# Designing a helical minibinder against urease subunit gamma

A leucine on a helix of urease subunit gamma lay at the centre of this binding site, with hydrophobic neighbours around it and lysines, arginines and acidic residues toward the edges. The starting design, an 88-residue minibinder, covered this surface with three helices and a loop. All structures and binding outcomes here came from computation, and none was measured.

Target sequence: MELTPREKDKLLLFTAALVAERRLARGLKLNYPESVALISAFIMEGARDGKSVASLMEEGRHVLTREQVMEGVPEMIPDIQVEATFPDGSKLVTVHNPII

Starting binder sequence: GPSYAEILEAFPPDDLVEIAEVLVRRLEAIGAENFSPRQKRVVKAAAYMLLEQVEGSPRAVREIRRIFAPIAEDFGIEDVLEEFARRQ

That central leucine was the target's Leu12. A script chose the replacements, and each variant was compared with the parent sequence, meaning the best design up to that point.

## The first helix and its loop

F11V was predicted to diminish binding greatly. The binder's Phe11, in the loop after the first helix, had lain against the target's Ala16, Pro33 and Glu34, and with valine there the complex could not be modelled with confidence. The phenyl ring bridged separate stretches of the target, a span that a short, branched side chain probably could not cover.

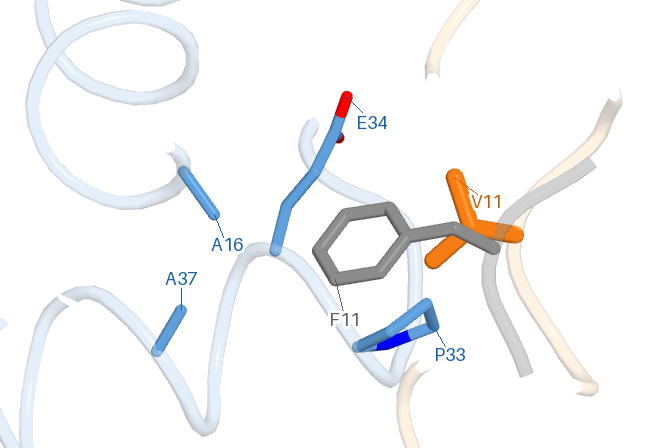
F11V laid onto the parent's pose near the target's Ala16, Pro33, Glu34 and Ala37, with the old side chain in gray, the new one in orange and target residues in blue. Dashes in these pictures mark polar contacts in a single prediction; some don't hold up in repeat predictions, and the text doesn't count them.

L8A, in the first helix, was also expected to hurt badly. The binder's Leu8 had touched the target's Asp9, Leu12 and Leu13, whereas the alanine variant found no reliable placement. A lone methyl group presumably left too much of the target's leucine surface uncovered.

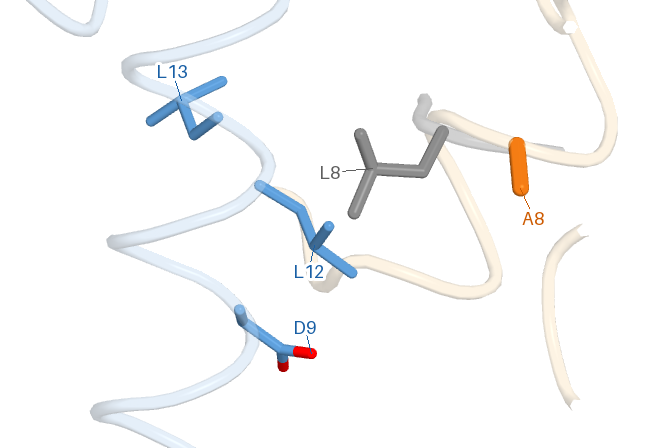
L8A beside the target's Asp9, Leu12 and Leu13.

L8I was predicted to bind more tightly, and it became the parent sequence. The binder's Ile8 kept the contact with the target's Leu12 but gave up Asp9 and Leu13, while the neighbouring Ile7 picked up Leu13. Isoleucine has the same bulk as leucine but branches closer to the backbone. Taken with the alanine result, this suggested that the position needed a sizeable aliphatic group, and that its shape mattered more than how many residues it touched.

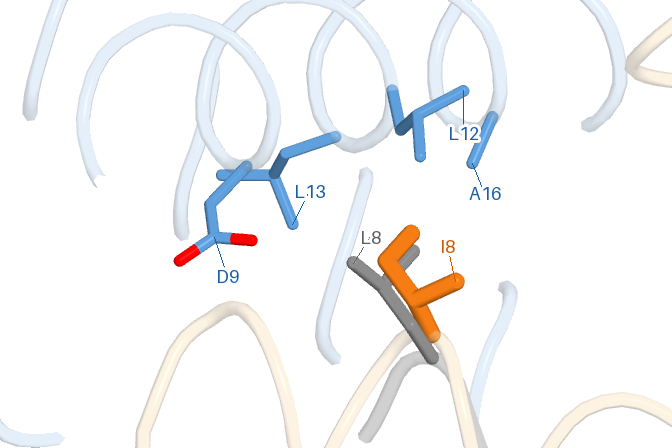
L8I with the target's Asp9, Leu12, Leu13 and Ala16.

## The third helix over Lys8 and Leu12

L50M was far inferior by the score. Leu50, in the binder's third helix, had rested on the target's Leu12, and methionine left the docking uncertain. Both side chains are hydrophobic, so the likely difference was shape: a flexible, unbranched chain may have been a poor substitute for leucine's compact fork.

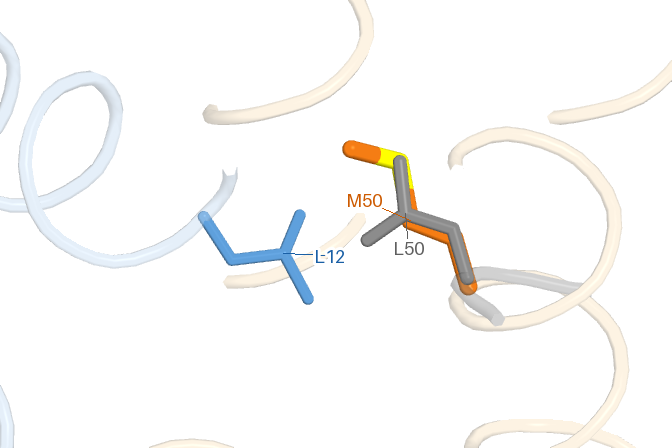
L50M next to the target's Leu12.

M49Y, one position earlier, left predicted binding essentially unchanged and was not kept. The binder's Tyr49 lay against the target's Lys8 and Leu12, just as methionine had. Either a ring or a flexible chain can cover a leucine and the hydrocarbon stem of a lysine, and this spot apparently had room for both.

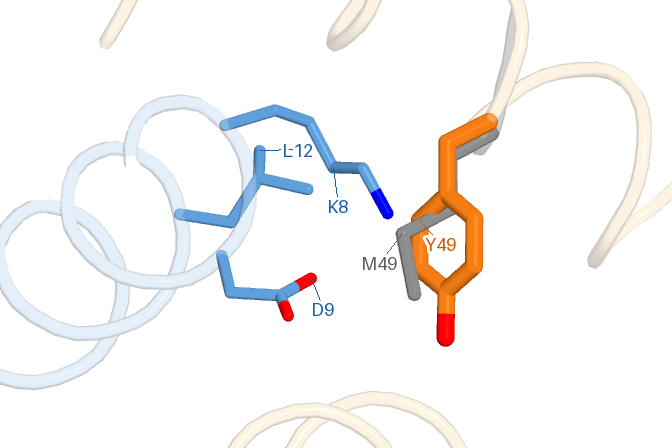
M49Y with the target's Lys8, Asp9 and Leu12.

A45V was predicted to bind much more weakly. Like alanine, the binder's Val45 touched the target's Lys8, but in the first helix Tyr4 lost its contact with the target's Lys10. That small change hardly explained so large a penalty. Valine may have crowded a close approach between helices, and it is also less favourable than alanine within a helix.

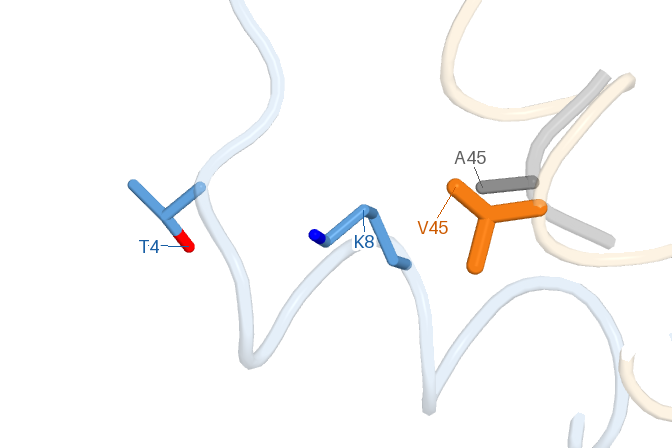
A45V near the target's Thr4 and Lys8.

## The Pro33 patch and the second helix

I7L, in the first helix, was expected to hurt. The binder's Ile7 had reached the target's Leu13, Pro33 and Val36; leucine held on to Pro33 and Val36 but traded Leu13 for Ala37. The binder's Tyr4 also left the target's Lys10, and its Arg25 moved away from the like-charged Arg22. Easing that repulsion was evidently not enough, and I suspect isoleucine was the better shape for linking Leu13 to the Pro33 patch.

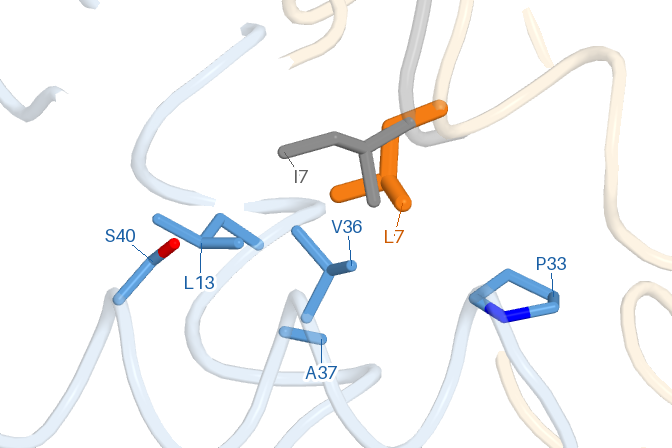
I7L among the target's Leu13, Pro33, Val36, Ala37 and Ser40.

I19V was predicted to diminish binding sharply. Ile19, in the binder's second helix, had sat on the target's Thr15 and Ala16, and the valine variant gave no trustworthy complex. Valine is only one carbon shorter, but these small target side chains offer little reach of their own, so the binder probably had to supply the full length.

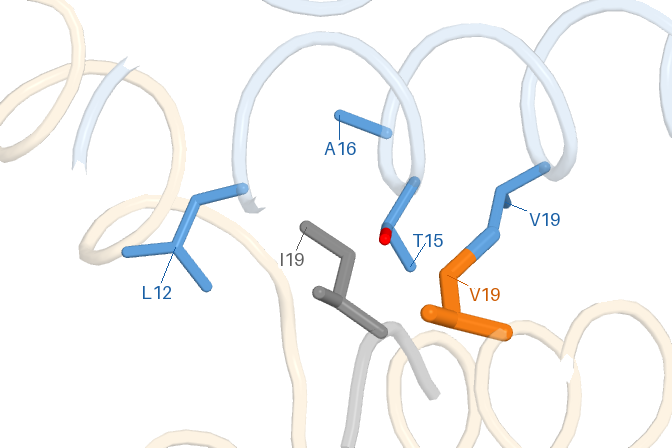
I19V with the target's Leu12, Thr15, Ala16 and Val19.

The paired replacement I19Y/L23T was far inferior by the score as well. In the parent sequence, Ile19 covered the target's Thr15 and Ala16 and Leu23 met its Leu11, but the variant could not be placed with any certainty. Tyrosine may have been too large for a snug site, and threonine too short and polar to cover a leucine. Because they came together, neither could be blamed individually.

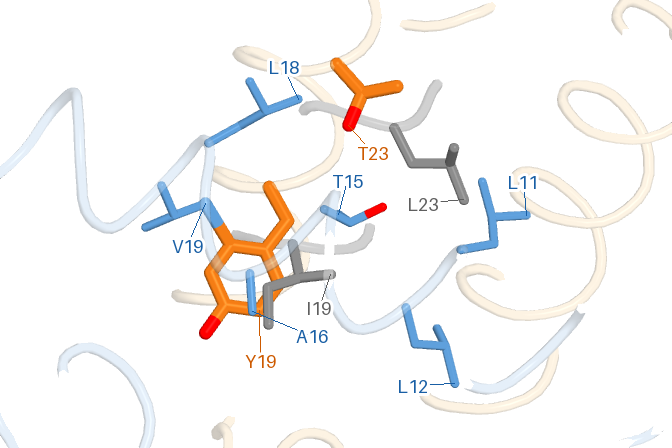
I19Y/L23T facing the target's Leu11, Leu12, Thr15, Ala16, Leu18 and Val19.

E18Y, also in the second helix, was about level with the parent by the score, and the glutamate stayed. The binder's Glu18 had touched the target's Val19 and, in this parent, formed a salt bridge with Arg23. Tyrosine kept the Val19 contact and lost the bridge. Ion pairs at an exposed edge often contribute little because water competes for both charges, which may be why this one was dispensable.

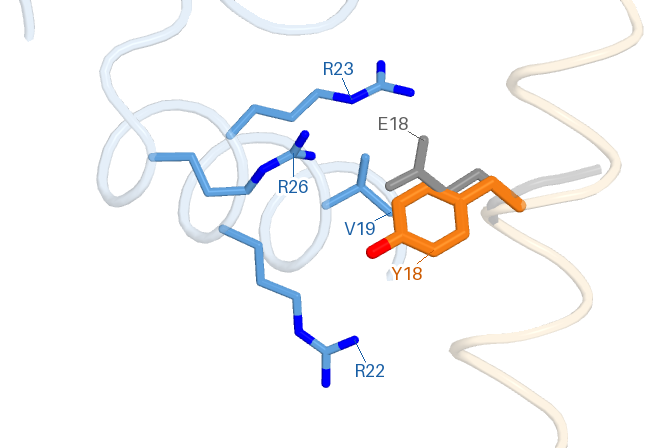
E18Y near the target's Val19, Arg22, Arg23 and Arg26.

## Along the third helix to Glu7

L50Y was expected to hurt severely. Where the binder's Leu50 had met the target's Leu12, tyrosine left the model without a dependable binding arrangement. Both a flexible chain and a large ring had now fared poorly here, which pointed to a fit specific to leucine, either against the target or within the binder's own fold.

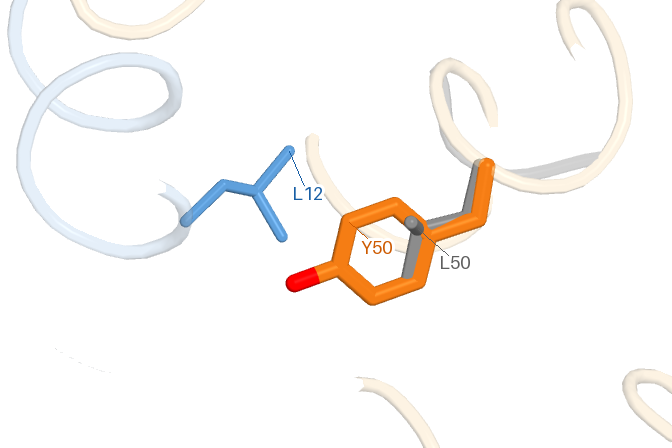
L50Y laid onto the parent's pose beside the target's Leu12.

R38N/V42A was predicted to bind more weakly. The binder's Arg38 had formed a salt bridge with the target's Glu7, whereas asparagine only grazed Thr4 and Glu7. At position 42, valine had contacted the target's Glu7 and Lys8, and alanine retained only Glu7. The binder's Tyr4 again lost the target's Lys10. Shortening both side chains probably loosened this end of the interface, though the costs of the lost charge and the lost packing could not be separated.

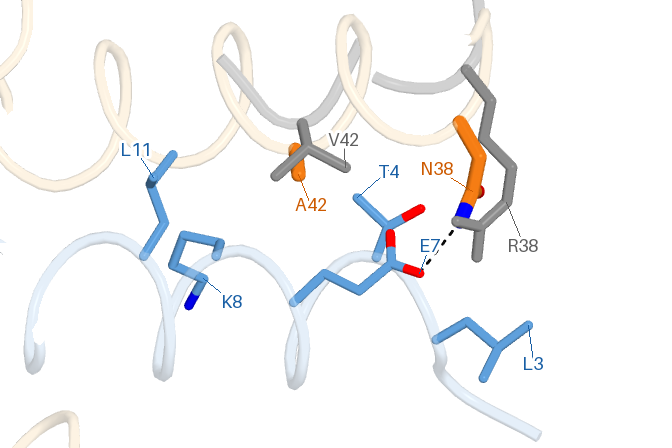
R38N/V42A with the target's Leu3, Thr4, Glu7, Lys8 and Leu11.

## The charged rim and neighbouring hydrophobic contacts

Y4D/R25E was predicted to boost binding, and both replacements passed into the parent sequence. In the first helix, the binder's Tyr4 had lain against the target's Asp9, Lys10, Leu13 and Met44. Aspartate gave up Met44, kept the others and added a salt bridge to Lys10. In the second helix, Arg25 had sat close to the target's Arg22, and glutamate turned that repulsive pairing into a salt bridge. Each replacement set an acid opposite a basic target residue, a plausible source of the gain, but neither was tested alone.

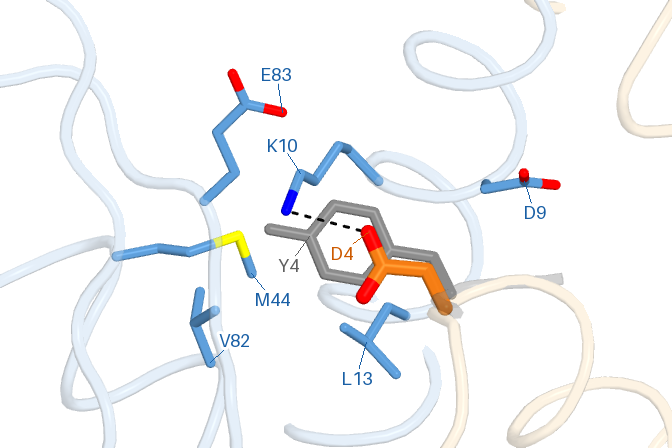
Y4D with the target's Asp9, Lys10, Leu13, Met44, Val82 and Glu83.

A10F/V22I was predicted to bind far more weakly. The binder's Phe10, in the first helix, touched the target's Tyr32 and Pro33 as alanine had. Its Ile22, in the second, matched valine's contacts with Thr15, Leu18, Val19 and Arg22. The differences lay elsewhere: the binder's Asp4 lost its salt bridge to Lys10 and shifted from Leu13 to Leu12, its Val42 left Lys8, and its Pro2 met Val36. The added bulk seemed to have nudged the binder out of position, although either replacement could have been responsible.

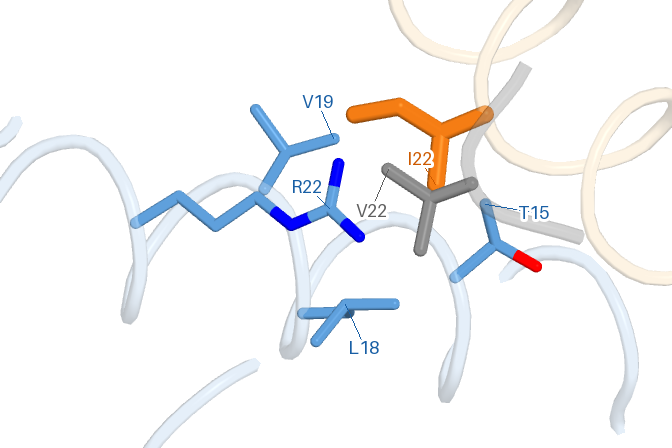
V22I against the target's Thr15, Leu18, Val19 and Arg22.

A10M was superior by the score and was carried forward. The binder's Met10 had the same target partners as alanine, Tyr32 and Pro33, while its Asp4 stopped packing against Lys10 but kept the salt bridge. The contacts alone did not account for the gain. Methionine may have covered the tyrosine and proline rings more fully while remaining flexible enough to leave the binder well seated.

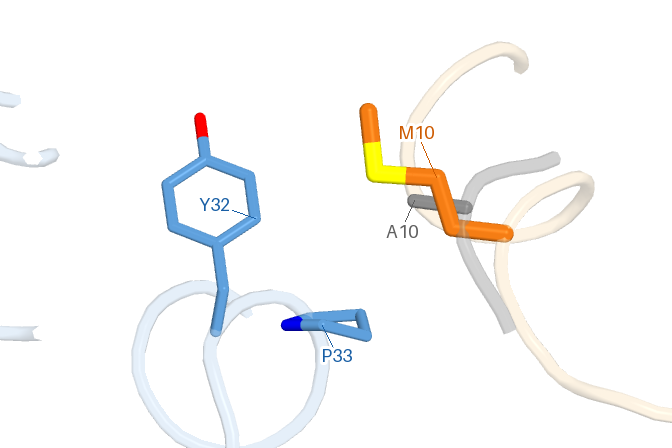
A10M beside the target's Tyr32 and Pro33.

E18Y/A46I was expected to hurt a great deal. The binder's Tyr18 stayed on the target's Val19 and lay against Arg23 in place of the salt bridge. In the third helix, Ala46 had touched only the target's Leu12, and isoleucine extended to Lys8 and Leu11 too. Meanwhile the first helix lost ground, as Asp4 and Ile8 came away from the target's Leu13, which Ile8 had reached in this parent, and Ile7 left Tyr32. Since E18Y alone had been neutral in an earlier parent, A46I was the likelier cause, perhaps by wedging the surfaces apart.

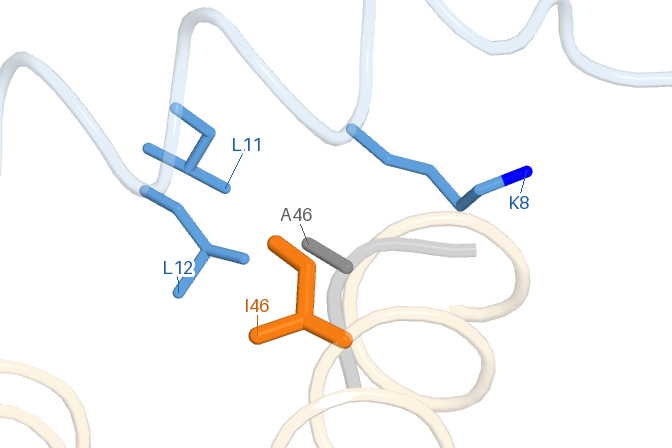
A46I with the target's Lys8, Leu11 and Leu12.

## The whole interface

The best design carried Y4D/L8I/A10M/R25E. It was far superior to the starting design by the score, and its interface was modelled with confidence.

Final binder sequence: GPSDAEIIEMFPPDDLVEIAEVLVERLEAIGAENFSPRQKRVVKAAAYMLLEQVEGSPRAVREIRRIFAPIAEDFGIEDVLEEFARRQ

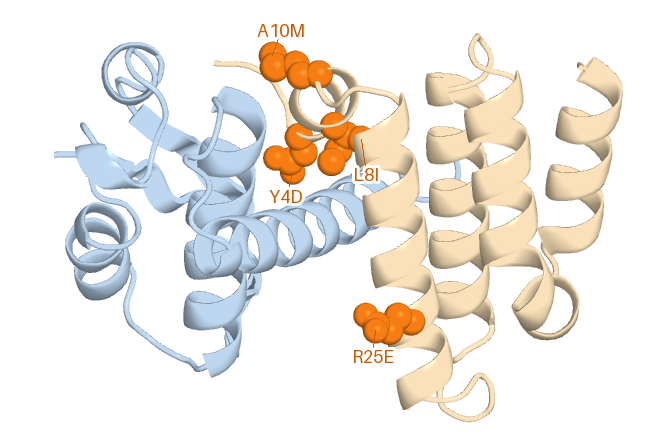
The final complex, with the target in pale blue, the binder in pale orange and the side chains that differ from the start as orange spheres.

The predictions favored a closely fitted hydrophobic centre. Binder Ile8 and Leu50 covered the target's Leu12, Ile19 sat on Thr15 and Ala16, and Ile7 and Phe11 tied that helix to the Pro33 patch. Shape counted as much as hydrophobicity, since even conservative replacements at positions 7, 19 and 50 were predicted to weaken binding. Alanine was preferred at binder position 45 and probably at 46, methionine suited position 10, and positions 18 and 49 each tolerated tyrosine without gain.

At the rim, the predictions favored complementary charges: binder Asp4 and Glu25 opposite the target's Lys10 and Arg22, and binder Arg38, along with Val42, at Glu7. That evidence came from paired replacements, as did the case for keeping binder Val22 and Leu23. They argued against shrinking the hydrophobic anchors at binder positions 8, 11 and 19, and against adding bulk where the third helix passed close to the target's Lys8 and Leu12.